The target is a DUF2271 domain-containing protein from Pseudomonadota.

Target sequence: MKLPLTLAGTAALVAVSSGVAYARPVTITAQLADYGGYPAFLAVYIVNKAGAYQETLWVAGQRTSYYRHLRDWYRGAMRSNQPLDGVTGASVGSGNTLRVQANLSDVLINAGYRIQVDSAVEGGPAQPAEVSVPLDSAGAGKPVSGRGIIRRFTVSF

Starting minibinder sequence: MTELVFKDAAAAAATLDRLLRFGDRRNETYAVRIYVDGDRFTVTLENRSGSVTVFTLPSVADLSPSTRARLRRRDPGIAEQLRALLA

Modelled complex:
Amino acid sequence: MKLPLTLAGTAALVAVSSGVAYARPVTITAQLADYGGYPAFLAVYIVNKAGAYQETLWVAGQRTSYYRHLRDWYRGAMRSNQPLDGVTGASVGSGNTLRVQANLSDVLINAGYRIQVDSAVEGGPAQPAEVSVPLDSAGAGKPVSGRGIIRRFTVSF
Amino acid sequence: MTELVFKDAAAAAATLDRLLRFGDRRNETYAVRIYVDGDRFTVTLENRSGSVTVFTLPSVADLSPSTRARLRRRDPGIAEQLRALLA
């Protein structure tokens, strides 16, 4: 007679982090052109209606000495002193796609804010504000192209 | 969560190898987790700040022996998973 084996399931203690009370998931996709060079650093961030830095969503690139090449982002981030803990990761190779999922407060939607991306290829070009798209319902899911290395950029919600 | 999506298996393997090499740099350390489903696997790299990079490879067979060795050194707990996939 075999005794049943009880698998100790991973009891995920769901530590529900306090989020913004009325937030929605937003997916940001940045597909790079196949430019054939070194990986790109990307800063994905929110600016307000006046173009002023509000918040970093993600920085693709771990070498902080290169952050100054993400010019408009870097100026805003340094001025704000907002920490980057939890929002940095690997740079993005030529032809590959970065997908960022974030929960954003509903008050940012249709309120004049924009998602903006600075790009910088190591040893290559840098484009401040290569992409700047409104955080609005009319544009949700519609792709745009950047002026530099970003072939296709979408914000979906 | 943030994810890298690759144009092909070679791009994924090259990116993984590059990121594993940075694990020897003084100012950066990754904790590596691997999820395996059949002949595919998902790699999660978490640095000291809690930042997470996730990517999925279409096949473990696309990794070079040197890339696999680096992965084992960064996460010794995945050696059995890799052995089972390549058997």

All structures and binding outcomes described here are computed predictions, not measurements.

How does Leu4→Phe + Lys7→Arg compare with the starting binder, which serves as the first reference?

Result: Predicted affinity is far lower. In the reference, Leu4 on the binder's first strand brushes the target's Ala90–Val92, Thr97 and Leu98. Lys7, in the following loop, forms a salt bridge with target Asp34 and a backbone hydrogen bond to Asn96. The variant cannot be placed reliably on the target, and either replacement could be responsible. The reference stays.

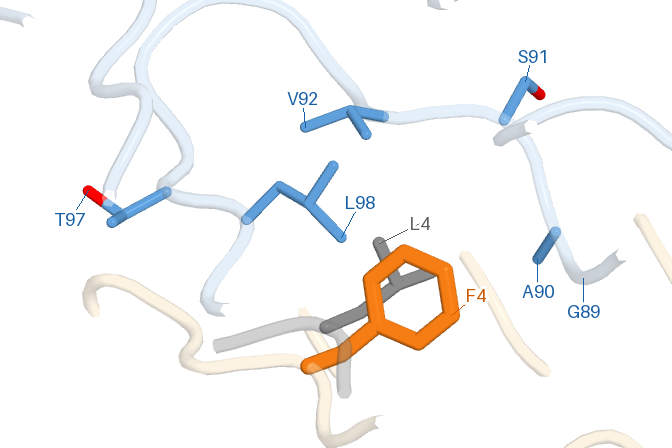
Leu4→Phe beside target Gly89–Val92, Thr97 and Leu98, with the old side chain gray, the new one orange and target residues blue. Dashes in these pictures mark polar contacts in a single prediction; the description keeps to bonds found in a majority of the models.

What does Ser51→Gly do on the binder's fourth strand?

Result: The modelled interface improves greatly, and this variant becomes the reference. Ser51 rested against target Trp58 and Gly86 and hydrogen-bonded to the backbone of Gly86 and Val87. Glycine only grazes this area, but the binder shifts, and its Asn47 gains contact with target Gln62 and a hydrogen bond to Thr88. Removing the side chain probably lets the binder settle more favorably against the target loop.

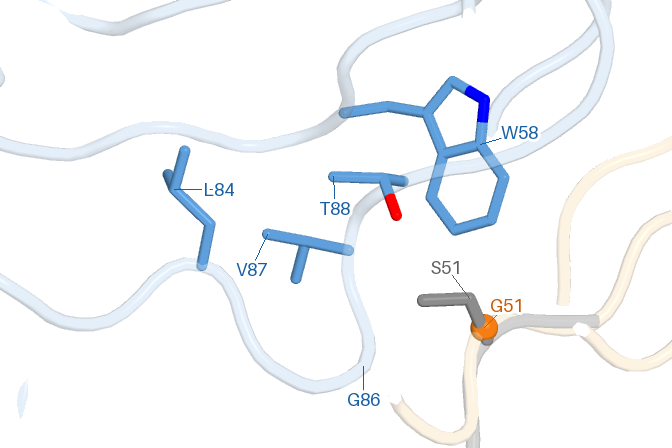
Ser51→Gly near target Trp58, Leu84 and Gly86–Thr88.

What follows from Met1→Glu at the start of the binder's first strand?

Result: The variant scores below the reference and is set aside. Glutamate keeps the backbone hydrogen bond that methionine made with target Gln101. The binder moves, bringing its Arg26 against target Arg63. Two positive side chains may be poor neighbors, but the contacts offer no clear explanation.

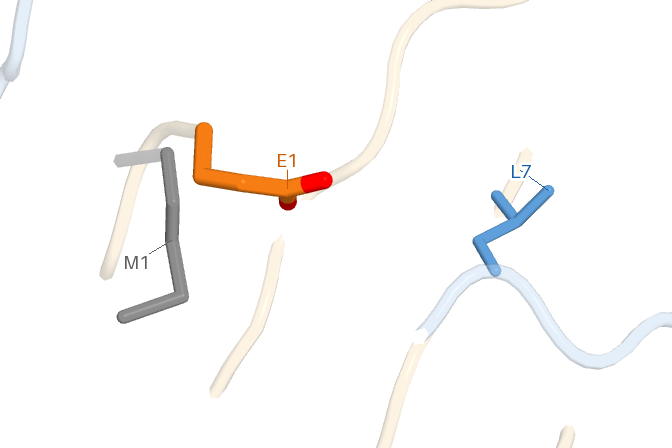
Met1→Glu near target Leu7, with the old binder laid onto the new pose.

How does the binder fare with Leu4→His + Ser49→Arg + Gly51→Tyr?

Result: The combination is predicted to be very harmful, so the reference is unchanged. Binder Ser49 had hydrogen-bonded to target Thr88 and the Gly86 backbone, while Leu4 and Gly51 touched the target only lightly. No dependable binding arrangement emerges for the variant. Arginine and tyrosine may crowd the target loop, and histidine may be too polar beside target Val92 and Leu98, but these effects cannot be separated.

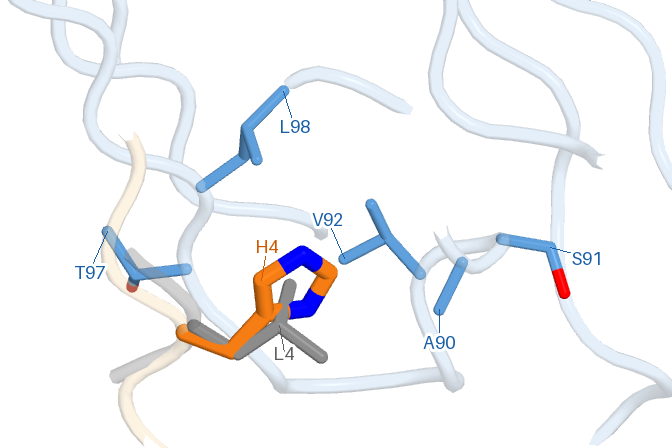
Leu4→His beside target Ala90–Val92, Thr97 and Leu98.

What is the effect of Glu3→Asp + Val5→Ile + Phe55→Ile?

Result: Predicted affinity is higher, and all three replacements enter the reference. Binder Asp3 keeps the backbone hydrogen bond and salt bridge with target Arg99 and now also lies against it. Ile5 retains valine's backbone pairing and contact with target Thr97 while reaching Arg99 too. Binder position 55 has no lasting target contact in either form.

Elsewhere, binder Leu4 gains contact with target Leu98 as Thr2 loses it, and Asp24 hydrogen-bonds to the backbone of target Gln62 and Ser91. A snugger fit between the paired strands is plausible, though no single replacement can be credited.

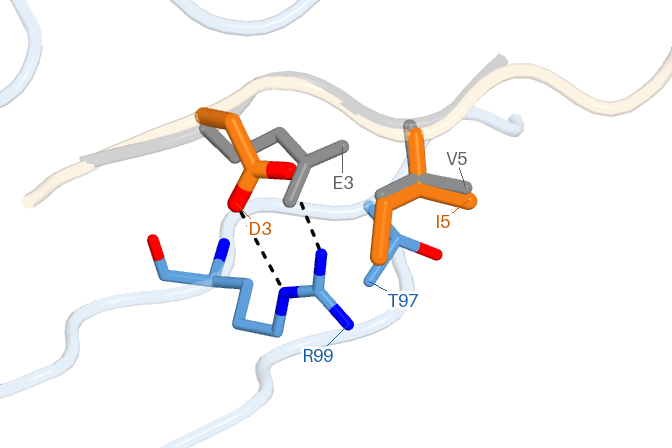
Glu3→Asp and Val5→Ile alongside target Thr97 and Arg99.

Where does Asp3→Tyr + Arg18→Tyr + Gly51→Ser leave the design?

Result: It scores far below the reference, which is retained, and its position on the target is uncertain. Tyrosine cannot reproduce the salt bridge between binder Asp3 and target Arg99. The variant also changes Arg18, which lay against target Pro39 from the binder's first helix, and undoes the favorable serine-to-glycine step. Each could contribute.

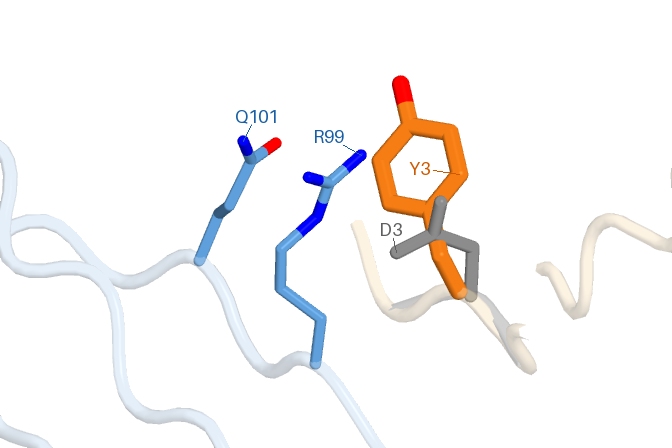
Asp3→Tyr near target Arg99 and Gln101.

What happens with Leu4→Phe + Leu45→Val?

Result: The pair is predicted to improve binding and is carried forward. Binder Leu4 contacted target Leu98, whereas the larger Phe4 spans both Val92 and Leu98, a hydrophobic patch that should suit its ring. Position 45, on the binder's third strand, makes no persistent target contact before or after.

As the binder repositions, Thr2 regains target Leu98, and Lys7 gains contact with Gly95 and a backbone hydrogen bond to Asn96. Binder Ile5 loses target Arg99, and Asp24 loses its hydrogen bonds. Phe4 is evidently acceptable here, which casts suspicion on Lys7→Arg in the first variant, although the surrounding sequence differed.

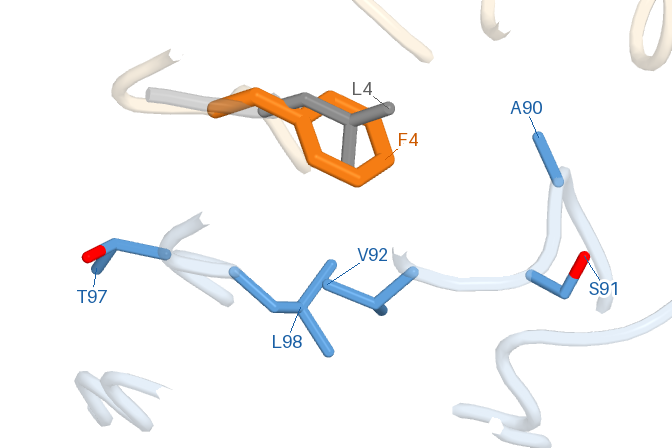
Leu4→Phe next to target Ala90–Val92, Thr97 and Leu98.

How does Asp3→Trp + Thr53→Trp compare with the reference?

Result: Predicted affinity is much lower, and neither replacement is kept. Binder Asp3 supplied the negative partner for target Arg99, while Thr53 on the fourth strand only skimmed target Trp58 and Gly89. The model finds no convincing fit for the variant. Losing the charge, adding bulky rings, or both may account for this.

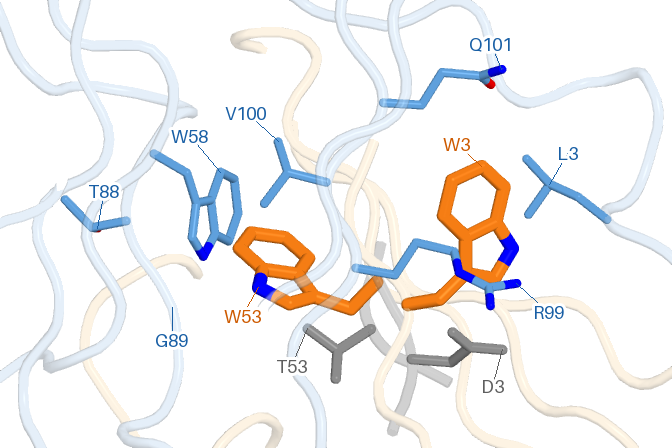
Asp3→Trp and Thr53→Trp among target Leu3, Trp58, Thr88, Gly89 and Arg99–Gln101.

What comes of Thr2→Val + Asp3→Glu + Gly51→Asp?

Result: The modelled interface deteriorates sharply, leaving no trustworthy complex, and the reference stands. Binder Thr2 had rested on target Trp58 and Leu98, and Gly51 by now shared a backbone hydrogen bond with target Gly86. Glu3 formed the salt bridge to target Arg99 in earlier designs, so it seems the least likely cause. Aspartate may obstruct the close backbone approach at position 51, or valine may lack something that threonine's hydroxyl provides.

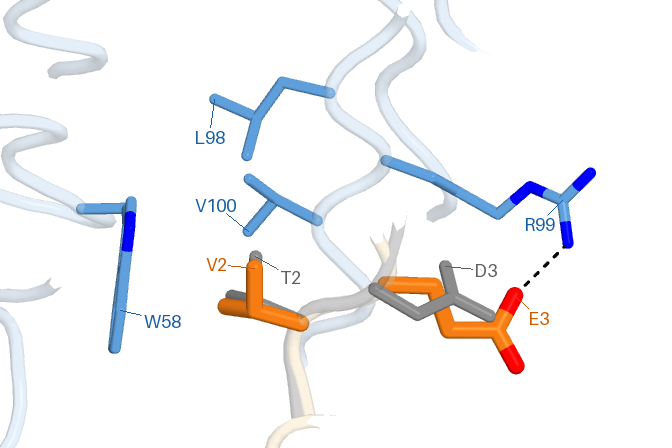
Thr2→Val and Asp3→Glu near target Trp58 and Leu98–Val100.

What does Lys7→His do by itself?

Result: It is predicted to impair binding severely and is dropped. Binder Lys7 reached target Asp34 with a salt bridge, lay against Gly95 and made a backbone hydrogen bond to Asn96. With histidine, the binder has no well-defined placement. Histidine is shorter and mostly uncharged, so it probably cannot sustain the bridge. Since the Arg7 variant also fared poorly, lysine's shape may matter as well as its charge.

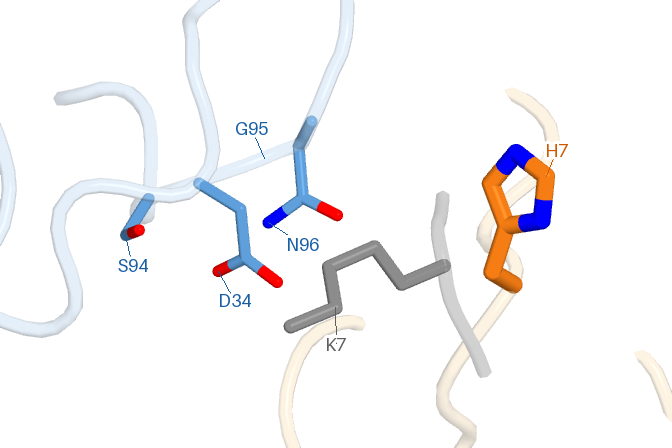
Lys7→His near target Asp34 and Ser94–Asn96, with the variant laid onto the earlier design's pose.

How does the design respond to Phe4→Tyr + Leu19→Tyr?

Result: The variant scores well below the reference and is discarded. Binder Tyr4 keeps contact with target Val92 and Leu98, adds Ala90, and hydrogen-bonds to Trp58 and the Ala90 backbone. On the binder's first helix, Tyr19 still covers target Gly89 and Ala90 but trades a backbone hydrogen bond to Gln62 for simple contact. Binder Lys7 loses target Gly95.

These contacts do not explain so large a drop. Burying polar hydroxyl groups may cost more than the new hydrogen bonds return.

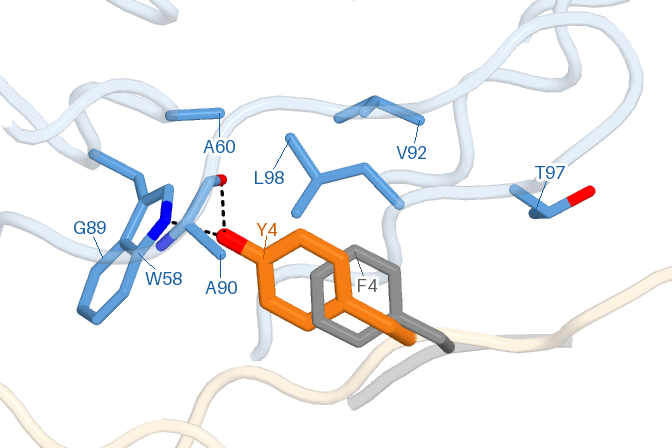
Phe4→Tyr among target Trp58, Ala60, Gly89, Ala90, Val92, Thr97 and Leu98.

What is the consequence of Thr2→Leu?

Result: This replacement is predicted to be strongly harmful, and threonine stays. Leucine meets the same target residues, Trp58 and Leu98, but binder Lys7 loses target Gly95 and Leu19 loses Gly89. The larger side chain may nudge the binder out of position, although these modest contact changes leave the size of the effect unexplained.

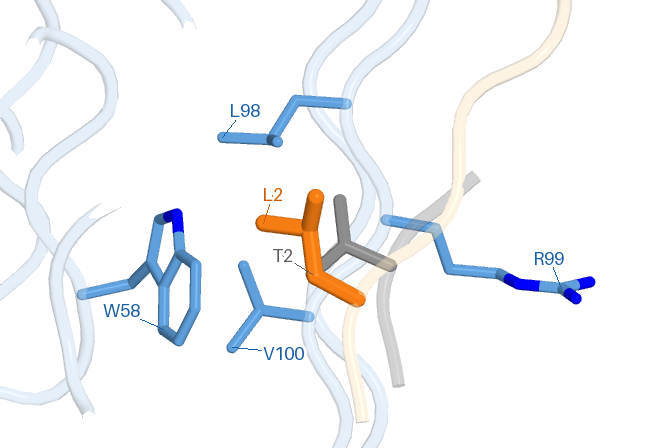
Thr2→Leu beside target Trp58 and Leu98–Val100.

How does Phe22→Asp + Glu28→Thr perform?

Result: The modelled interface improves, making this variant the reference. On the binder's first helix, Asp22 contacts target Gln62 as phenylalanine did. Glu28, in a binder loop, had held a negative charge close to target Asp85, whereas neutral Thr28 merely brushes Gln62. Binder Asn47 gains a hydrogen bond to the Asp85 backbone, while Leu19 loses its bond to Gln62. Relief of charge repulsion is a reasonable explanation, but the replacements are not tested separately.

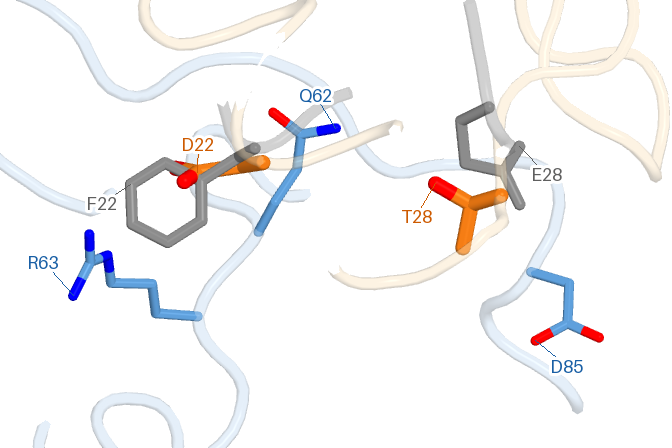
Phe22→Asp and Glu28→Thr near target Gln62, Arg63 and Asp85.

What happens when the binder carries Ile5→Ser + Gly51→Tyr + Val52→Met?

Result: Predicted affinity falls far below that of the reference, which stays, and the model cannot settle on a bound position. Serine offers less surface than Ile5 laid against target Thr97. Tyrosine adds bulk where Gly51 paired with the target's Gly86 backbone, and methionine lengthens a side chain that only grazed target Trp58. Every variant replacing Gly51 fares badly, consistent with limited room, though each carries other replacements too.

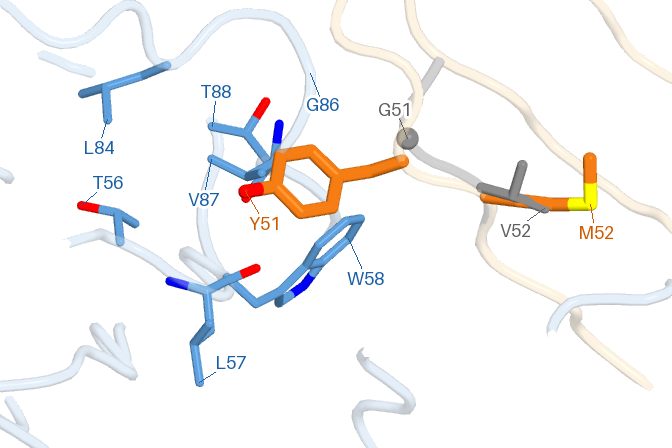
Val52→Met and Gly51→Tyr near target Thr56–Trp58, Leu84 and Gly86–Thr88, with the variant laid onto the earlier design's pose.

What does Phe4→Leu do on its own?

Result: It is predicted to impair binding, so phenylalanine is retained. Leucine still touches target Val92 and Leu98, but the binder shifts. Its Thr2, Leu19 and Asp22 lose target Leu98, Gly89 and Gln62, respectively. Binder Ile5 regains target Arg99, and Arg26 presses against the like-charged Arg63. This comparison isolates a preference for phenylalanine over leucine, perhaps because the ring fills the patch better and steadies the other contacts.

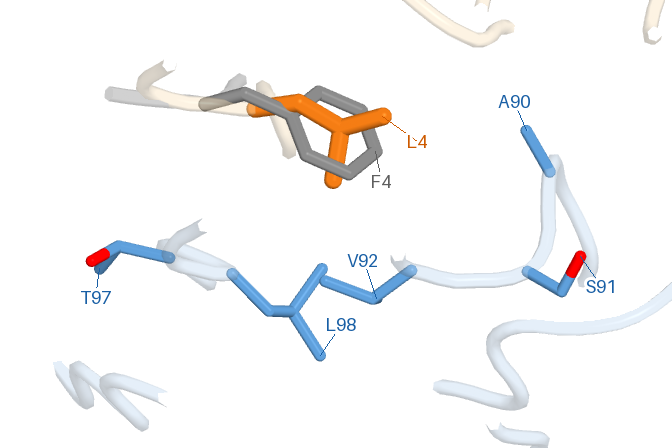
Phe4→Leu beside target Ala90–Val92, Thr97 and Leu98.

How does Thr2→Trp + Arg21→Glu + Gly50→Asn turn out?

Result: The variant scores far below the reference and is not adopted; no credible complex is predicted. Binder Thr2 lay against target Trp58 and Leu98, Arg21 had no regular target contact, and Gly50 lightly touched target Gly86. Tryptophan may be too large, in line with the leucine result, but the charge reversal or the lost glycine could also matter.

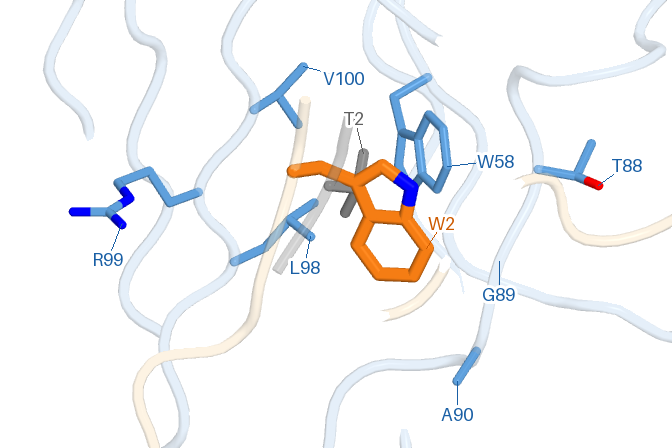
Thr2→Trp among target Trp58, Thr88–Ala90 and Leu98–Val100.

The best design overall carries Glu3→Asp + Leu4→Phe + Val5→Ile + Phe22→Asp + Glu28→Thr + Leu45→Val + Ser51→Gly + Phe55→Ile. It scores far above the starting binder, and its interface is modelled with confidence.

Final sequence: MTDFIFKDAAAAAATLDRLLRDGDRRNTTYAVRIYVDGDRFTVTVENRSGGVTVITLPSVADLSPSTRARLRRRDPGIAEQLRALLA

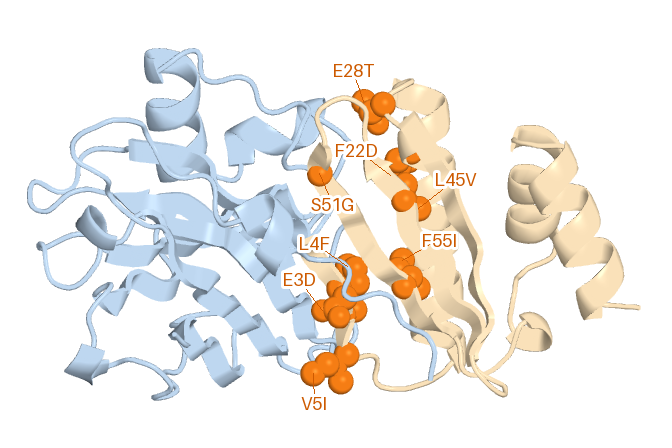
The whole final complex, with the target pale blue, the binder pale orange and side chains that differ from the start as orange spheres.

The predictions favor a binder whose first strand pairs with the target's, joining binder Met1, Asp3 and Ile5 to target Gln101, Arg99 and Thr97 through the backbone. Along this stretch they favor a small threonine at position 2 against target Trp58 and Leu98, an acidic residue at 3 for Arg99, phenylalanine at 4 over Val92 and Leu98, and a branched hydrophobic residue at 5. Binder Phe6 rests on target Asn96, and lysine is preferred at 7 to reach Asp34.

The binder's first helix supplies further modelled contacts: Arg18 with target Pro39 and Ser91, Leu19 with Gly89 and Ala90, Asp22 with Gln62, and Arg26 with Thr64. Along the target's Asp85–Thr88 loop, the favored design uses small polar residues at binder positions 47 and 49 and glycine at 51, which allows backbone pairing with Gly86.

The predictions argue most directly against leucine at binder position 2, histidine at 7, glutamate at 1 and a return to leucine at 4. With less certainty, they discourage aromatic residues at 3, the pairing of tyrosines at 4 and 19, bulk around 49–53, and a negative charge at 28 facing target Asp85.